Client: The target is a winged helix-turn-helix transcriptional regulator from Ancylobacter: MPIPQTADTRQLSRTYMMRLINLIMEDRRPGETASRRLKQAGLMSCIYTMHLAGESVTVTKLCERVKAPRNVVVEIVKALESRGFLTYRTNLHDGGRGRVYVYSLTEKARALVTVVE

The starting design is a 94-residue minibinder: MSDLSGKSPSEVIEEIEKLAKKMGKKKVFEKLQEEMKNAADDDDEEVDKVIKQAIEAAKKGNVDELIKLFKENEDDETLYIFILFNIAYLVISQ

The two are predicted to dock like this:
Amino acid sequence: MPIPQTADTRQLSRTYMMRLINLIMEDRRPGETASRRLKQAGLMSCIYTMHLAGESVTVTKLCERVKAPRNVVVEIVKALESRGFLTYRTNLHDGGRGRVYVYSLTEKARALVTVVE
Amino acid sequence: MSDLSGKSPSEVIEEIEKLAKKMGKKKVFEKLQEEMKNAADDDDEEVDKVIKQAIEAAKKGNVDELIKLFKENEDDETLYIFILFNIAYLVISQ
């Protein structure tokens, strides 16, 4: 029997985080250790929290939030993208050079938040 | 989140509840999320078996089983953090 999801955002947030973390940890991929999946789950739950707060999700902001080197965050973000949880769009950098990737949740990731029966 | 590795199961639950009252439930989960990035690599098939057991216990809300698994596997950083997150979720979610 599915558990009903209400419009109470605080309960939806906790339920979503548990489902998301456990989904990632259950989805063992070839050559992927449990610690690598845990890092992905941790970053994904951070991204979800930023999404709820209306905060733009960029690699720079993620590095600041989790206090991790840029190359580590990029690797984890690519893994989350390959799992189908993240997509991105390109915004123009104010410095006039290069682009900034802004990440968004895919429909697959959003389905874990929305309770529709 | 301080050192929980030497505490009894009831002490772990009490510490989580104490931290939730002090800093708020949201902040406790944010701190656990930060610690997930620090897990050391572990490529042991037994680790994946314990993960499955912990997820099944969490689905049933079986905090006692989660605490048992926590104590049995506290030497593995990945399992320590993952099981603790599930315990905290069940103890302080409402």
């Amino acid at each position: 029997m599915p558990i009903p999801q209400t419009a109470d955002t605080r309960q939806l947030s906790r339920t979503y985080m548990m489902r998301l973390i456990n989904l990632i940890m259950e989805d063992r991929r070839p050559g992927e250790t449990a610690s690598r999946r845990l890092k992905q789950a941790g970053l994904m739950s951070c991204i979800y929290t930023m999404h709820l707060a209306g905060e733009s999700v960029t690699v720079t902001k993620l590095c600041e939030r989790v206090k991790a080197p840029r190359n580590v965050v990029v690797e984890i973000v690519k893994a989350l993208e390959s799992r189908g949880f993240l997509t991105y769009r390109t915004n123009l950098h104010d410095g006039g050079r290069g682009r900034v990737y802004v990440y968004s949740l895919t429909e697959k990731a959003r389905a874990l938040v929305t309770v529709v029966e | 989140m301080s050192d929980l590795s030497g505490k009894s199961p009831s002490e772990v639950i009490e510490e989580i509840e104490k931290l939730a009252k002090k800093m708020g439930k949201k902040k406790v989960f944010e701190k656990l999320q930060e610690e997930m990035k620090n897990a050391a690599d572990d490529d042991d098939e037994e680790v994946d078996k314990v993960i499955k057991q912990a997820i099944e216990a969490a689905k049933k809300g079986n905090v006692d089983e989660l605490i048992k698994l926590f104590k049995e596997n506290e030497d593995d950083e990945t399992l320590y953090i993952f099981i603790l997150f599930n315990i905290a979720y069940l103890v302080i979610s409402q």

Where do they meet?

Consultant: On a mostly helical surface. Binder helices 2, 3 and 5 cover the target's hydrophobic M18, I21, M25 and L38, with the target's charged E26, R28 and R37 nearby. All structures and binding effects here are computed predictions, not measurements.

Client: Before I order Y89→M, does it hurt binding?

Consultant: No, it is predicted to be essentially neutral, so the starting design stays. In helix 5, tyrosine rests against the target's R14, T15 and M18. Methionine covers a similar patch, trading T15 for M17.

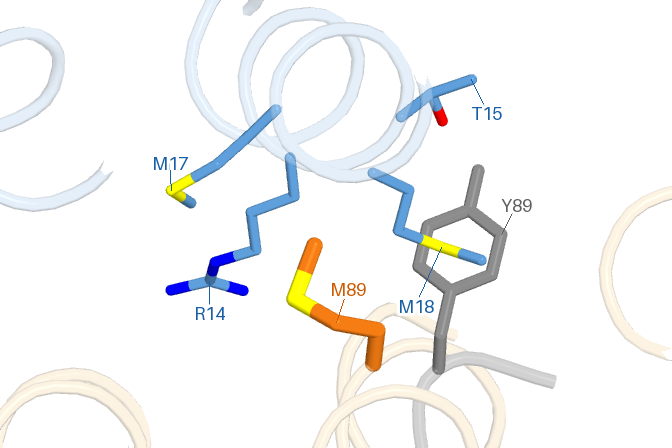
Y89→M beside target R14, T15, M17 and M18, with the old side chain gray, the new one orange and target residues blue. These views use one predicted model apiece and draw its polar contacts as dashes; the description keeps to bonds found in a majority of the models.

Client: Does K52→E give the target a stronger partner?

Consultant: Yes, a stronger one in the model, and this becomes the working design. The helix 3 lysine has no lasting contact, whereas glutamate forms a salt bridge with target R28. Offering that arginine an opposite charge probably explains the gain.

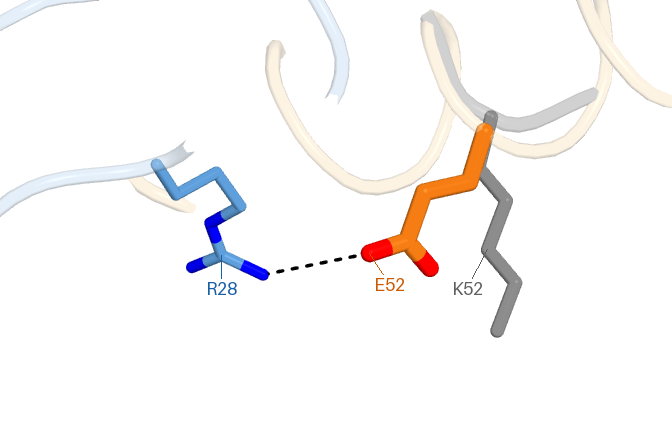
K52→E beside target R28.

Client: Should D48→E and Y89→M go into affinity maturation together?

Consultant: Yes, the pair is predicted to boost binding, and both carry forward. In helix 3, the longer E48 keeps the salt bridges to target R28 and R37. M89 gives up tyrosine's hydrogen bond to target T15 and lies against R14 and M18. Neither mutation is tried alone on this background, so neither gets sole credit.

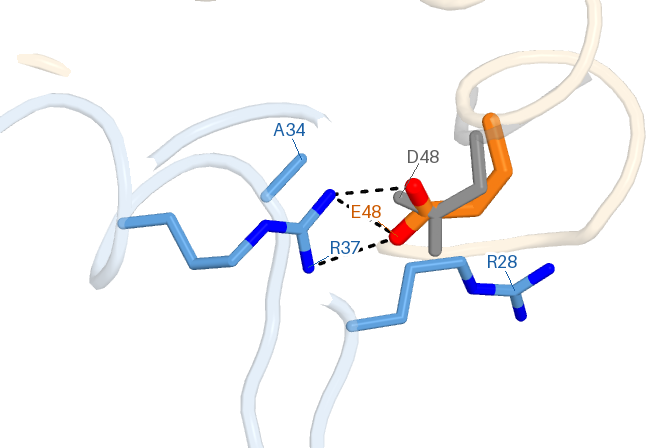
D48→E with target R28, A34 and R37.

Client: Does F85→D strengthen or weaken the complex?

Consultant: It greatly weakens the modelled complex. The helix 5 phenylalanine sits against target I21, and with aspartate the binder cannot be placed reliably. Burying a charge against hydrophobic surface is the likely cost.

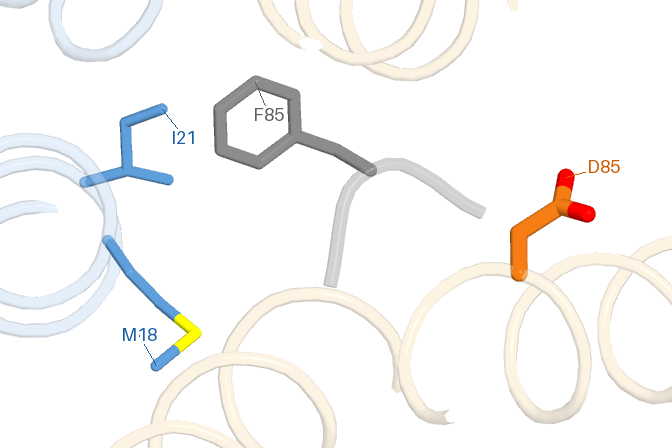
F85→D overlaid on the earlier design's pose, near target M18 and I21.

Client: Would D43→V outcompete the working design?

Consultant: No, it is expected to lose badly. This loop aspartate rests on target T33, while valine only grazes G31, E32 and T33. The binder's E34 also loses a salt bridge to target K67, so perhaps the loop influences how helix 2 sits.

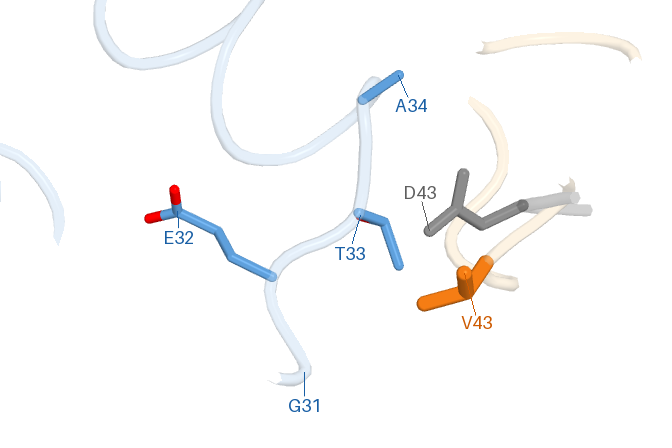
D43→V beside target G31, E32, T33 and A34.

Client: Before I order E45→Y with I55→Y, do they hurt binding?

Consultant: Yes, predicted binding suffers severely. In helix 3, E45 pairs with target R28, and I55 fits against target N22, M25 and E26. With two tyrosines, no dependable arrangement emerges. Lost charge, added bulk or both could be responsible.

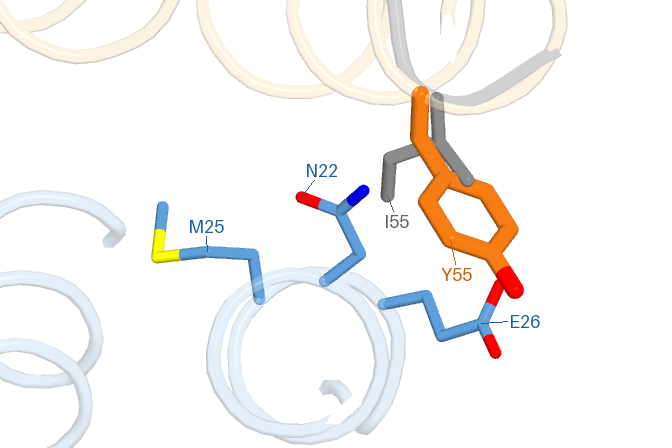
I55→Y overlaid on the earlier design's pose, near target N22, M25 and E26.

Client: Does A58→L make a stronger partner?

Consultant: No, a far weaker one by prediction. The helix 3 alanine only brushes target M18 and N22, and leucine leaves the binder's placement uncertain. There may be no room for a large side chain.

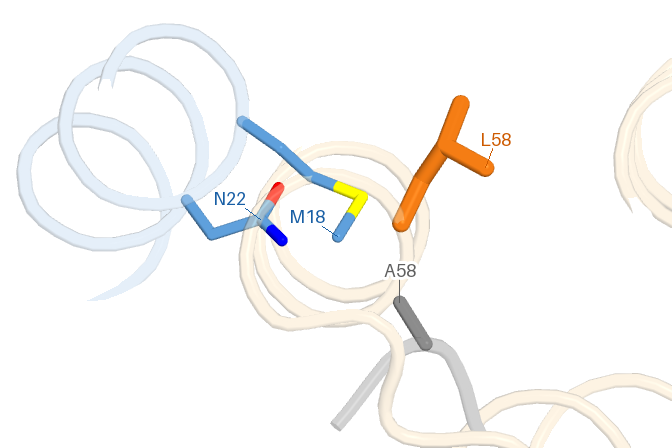
A58→L overlaid on the earlier design's pose, near target M18 and N22.

Client: Should T78→W go into the maturation round?

Consultant: No, it sharply undermines computed binding. The helix 5 threonine nestles against target A34, S35 and L38, whereas tryptophan yields no convincing complex. Its rings are probably too large for that space.

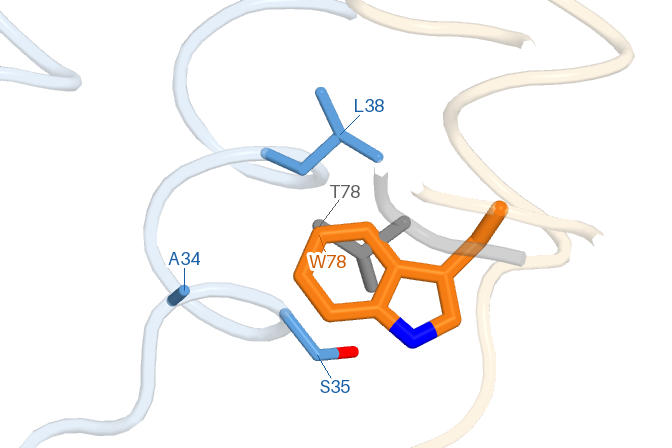
T78→W with target A34, S35 and L38.

Client: Does K37→V strengthen or weaken the complex?

Consultant: It strengthens the predicted complex greatly and joins the working design. The helix 2 lysine lies along target V66 and A68, hydrogen bonding to the V66 backbone. Valine meets target G42, L43 and V66, and its backbone hydrogen bonds to target K39. Binder N38 and A39 gain hydrogen bonds too, suggesting that a compact hydrophobic residue seats this whole segment better.

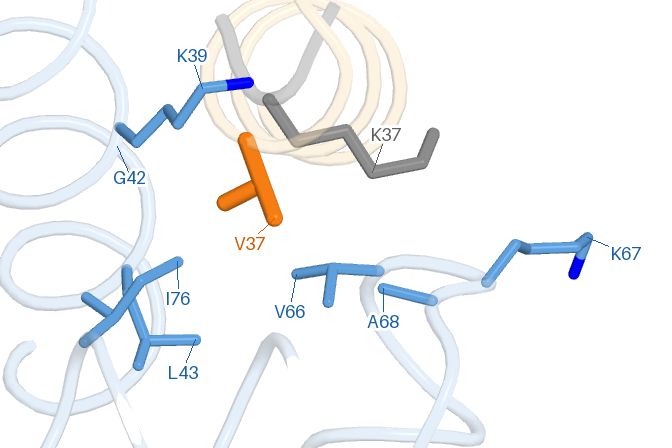
K37→V among target K39, G42, L43, V66 and A68.

Client: Would E34→W outcompete the working design?

Consultant: Plausibly not; the predictions are evenly matched, so E34 stays. Either helix 2 side chain leans on target V66 and K67, and the larger one finds no new partner.

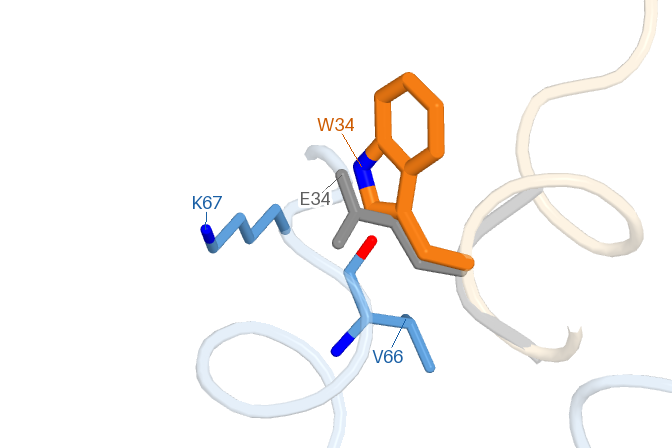
E34→W beside target V66 and K67.

Client: Before E48→K goes on the order sheet, does it hurt binding?

Consultant: Yes, binding is expected to suffer. Glutamate's salt bridges to target R28 and R37 disappear. Lysine still touches R28, but presumably repels it.

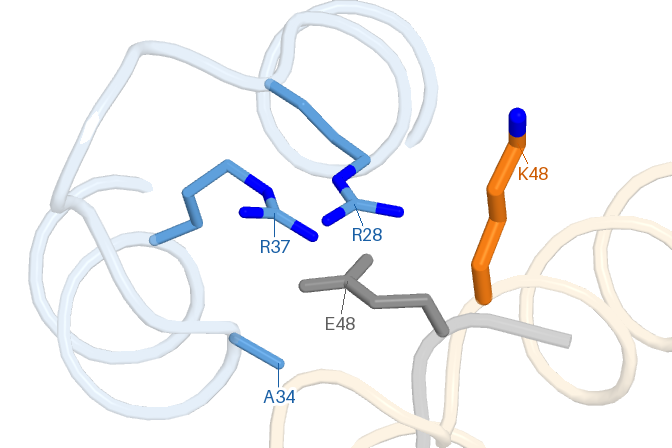
E48→K with target R28, A34 and R37.

Client: Does A58→S give the target a stronger partner?

Consultant: No, an equivalent one in the model, so alanine stays. Both side chains just skim target M18 and N22. Considering leucine too, size seems to matter more here than polarity.

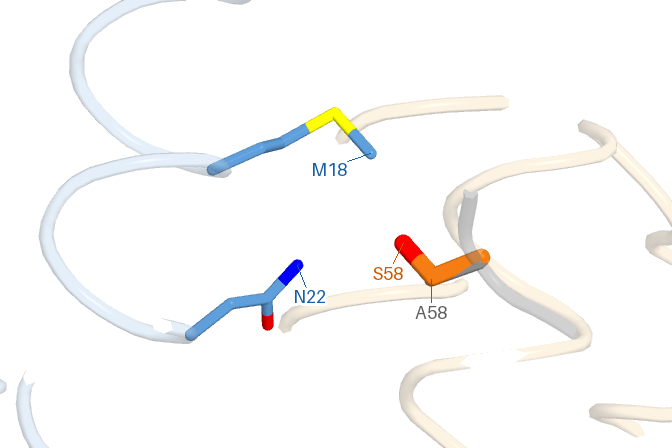
A58→S near target M18 and N22.

Client: Should I55→L go into affinity maturation?

Consultant: It is optional; predicted binding is about the same, and I55 stays. Leucine, similar in size and greasiness, keeps isoleucine's contacts with target N22 and E26.

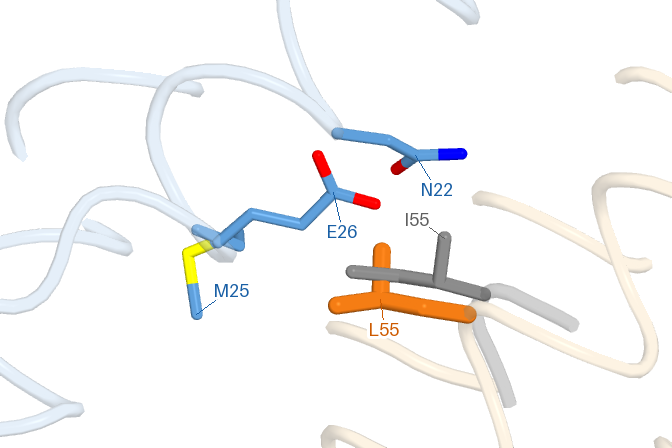
I55→L beside target N22, M25 and E26.

Client: Does F85→M strengthen or weaken the complex?

Consultant: It strengthens the modelled complex and is carried forward. Phenylalanine touches target M17 and I21, methionine only I21. However, binder F29 now reaches target R14, I55 reaches target M25, and M89 reaches target I21. A flexible side chain that stays hydrophobic, unlike aspartate, may let its neighbours settle closer.

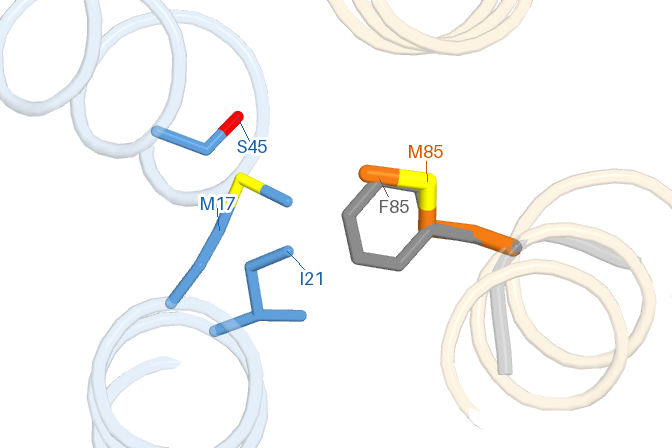
F85→M with target M17, I21 and S45.

Client: Would V37→E outcompete the working design?

Consultant: No, it is predicted to lose. Glutamate keeps valine's contacts with target G42, L43 and V66 and hydrogen bonds to the L43 backbone, but loses the backbone bond to target K39. This largely nonpolar niche probably disfavors charge, which fits the lysine result too.

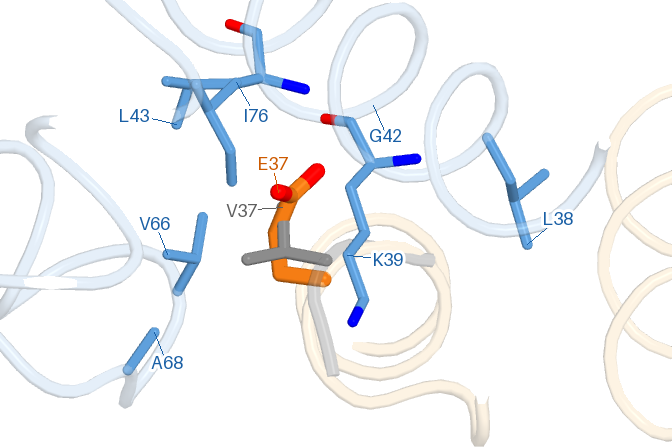
V37→E among target K39, G42, L43 and V66.

Client: Before I order M36→R, does it hurt binding?

Consultant: Yes, computed binding drops steeply. The helix 2 methionine fits among target I21, L38, A41 and G42. Arginine retains only L38 and G42, and binder V37 loses its backbone bond to target K39. A charged tip likely suits this hydrophobic patch poorly.

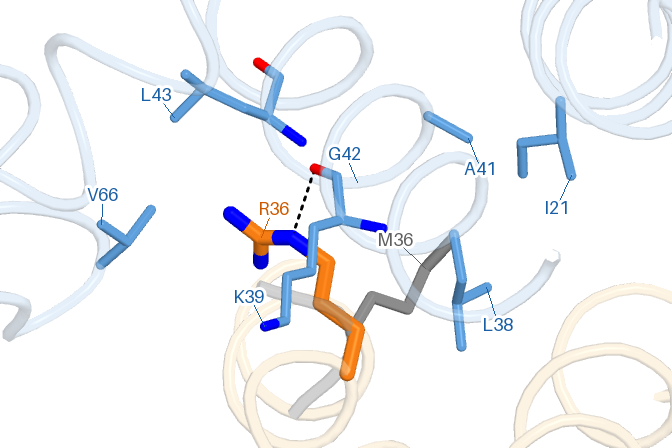
M36→R among target I21, L38, A41 and G42.

Client: Does N86→S make a stronger partner?

Consultant: No, an equivalent one by prediction, so N86 stays. Serine drops the helix 5 asparagine's hydrogen bond to target N22 and finds no steady replacement. That bond apparently adds little, perhaps because water can substitute.

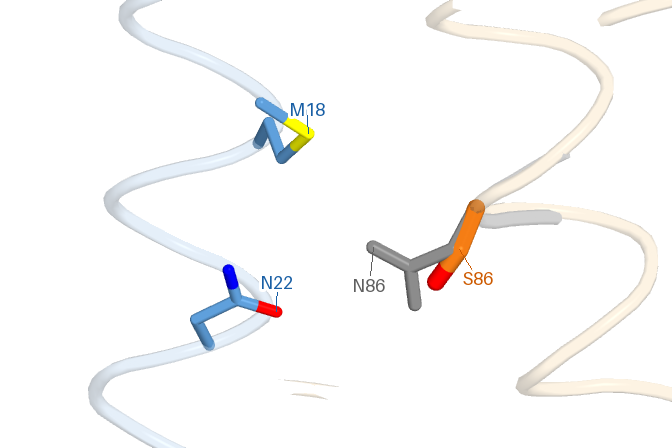
N86→S near target M18 and N22.

Client: Should V37→Y and A39→Q go into maturation together?

Consultant: No, they are predicted to undermine binding severely. Tyrosine touches target V66 and I76 and bonds to the L43 backbone, but gives up valine's packing against G42 and L43. The loop glutamine meets target S35 and L38. Both positions lose backbone bonds to target K39, and binder Q33 leaves target S45 and C46. Added bulk may displace helix 2, though neither mutation can be blamed alone.

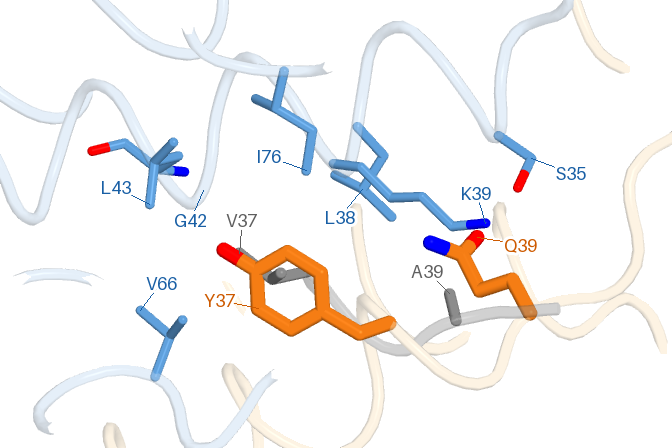
V37→Y and A39→Q with target S35, L38, K39, L43, V66 and I76.

Client: Which design is best overall?

Consultant: The one carrying K37→V, D48→E, K52→E, F85→M and Y89→M. Its modelled interface is confident, and it is predicted to bind far better than the start: MSDLSGKSPSEVIEEIEKLAKKMGKKKVFEKLQEEMVNAADDDDEEVEKVIEQAIEAAKKGNVDELIKLFKENEDDETLYIFILMNIAMLVISQ

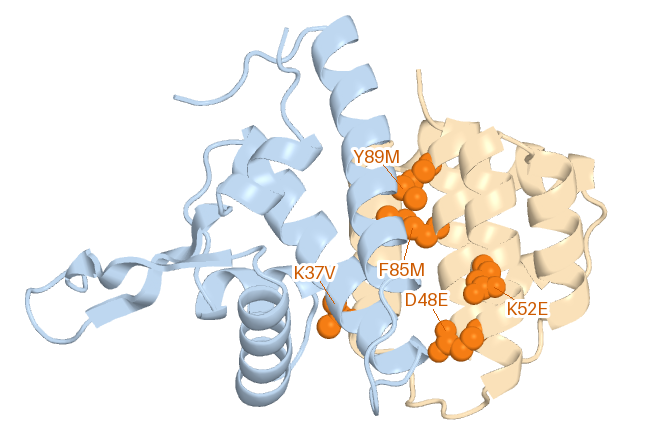
The final complex, with the target pale blue, the binder pale orange and side chains that differ from the start as orange spheres.

Client: What does this target want from a binder?

Consultant: The predictions favor a closely fitted hydrophobic centre. That means binder M36 against target I21 and L38, compact V37 against target G42, L43 and V66, and flexible M85 on target I21. Binder I51, I55, I81, F82 and M89 extend that surface. Near target R28 and R37 they favor acidic residues, namely binder E48 and E52, although the E52 salt bridge does not persist in the final model.

They also favor keeping binder D43, a small residue at 58 and threonine over tryptophan at 78, while 34 and 86 tolerate the mutations tried. They disfavor charge at binder positions 36, 37 and 85, a positive residue at 48, and the bulky pairs tried at 45 with 55 and at 37 with 39.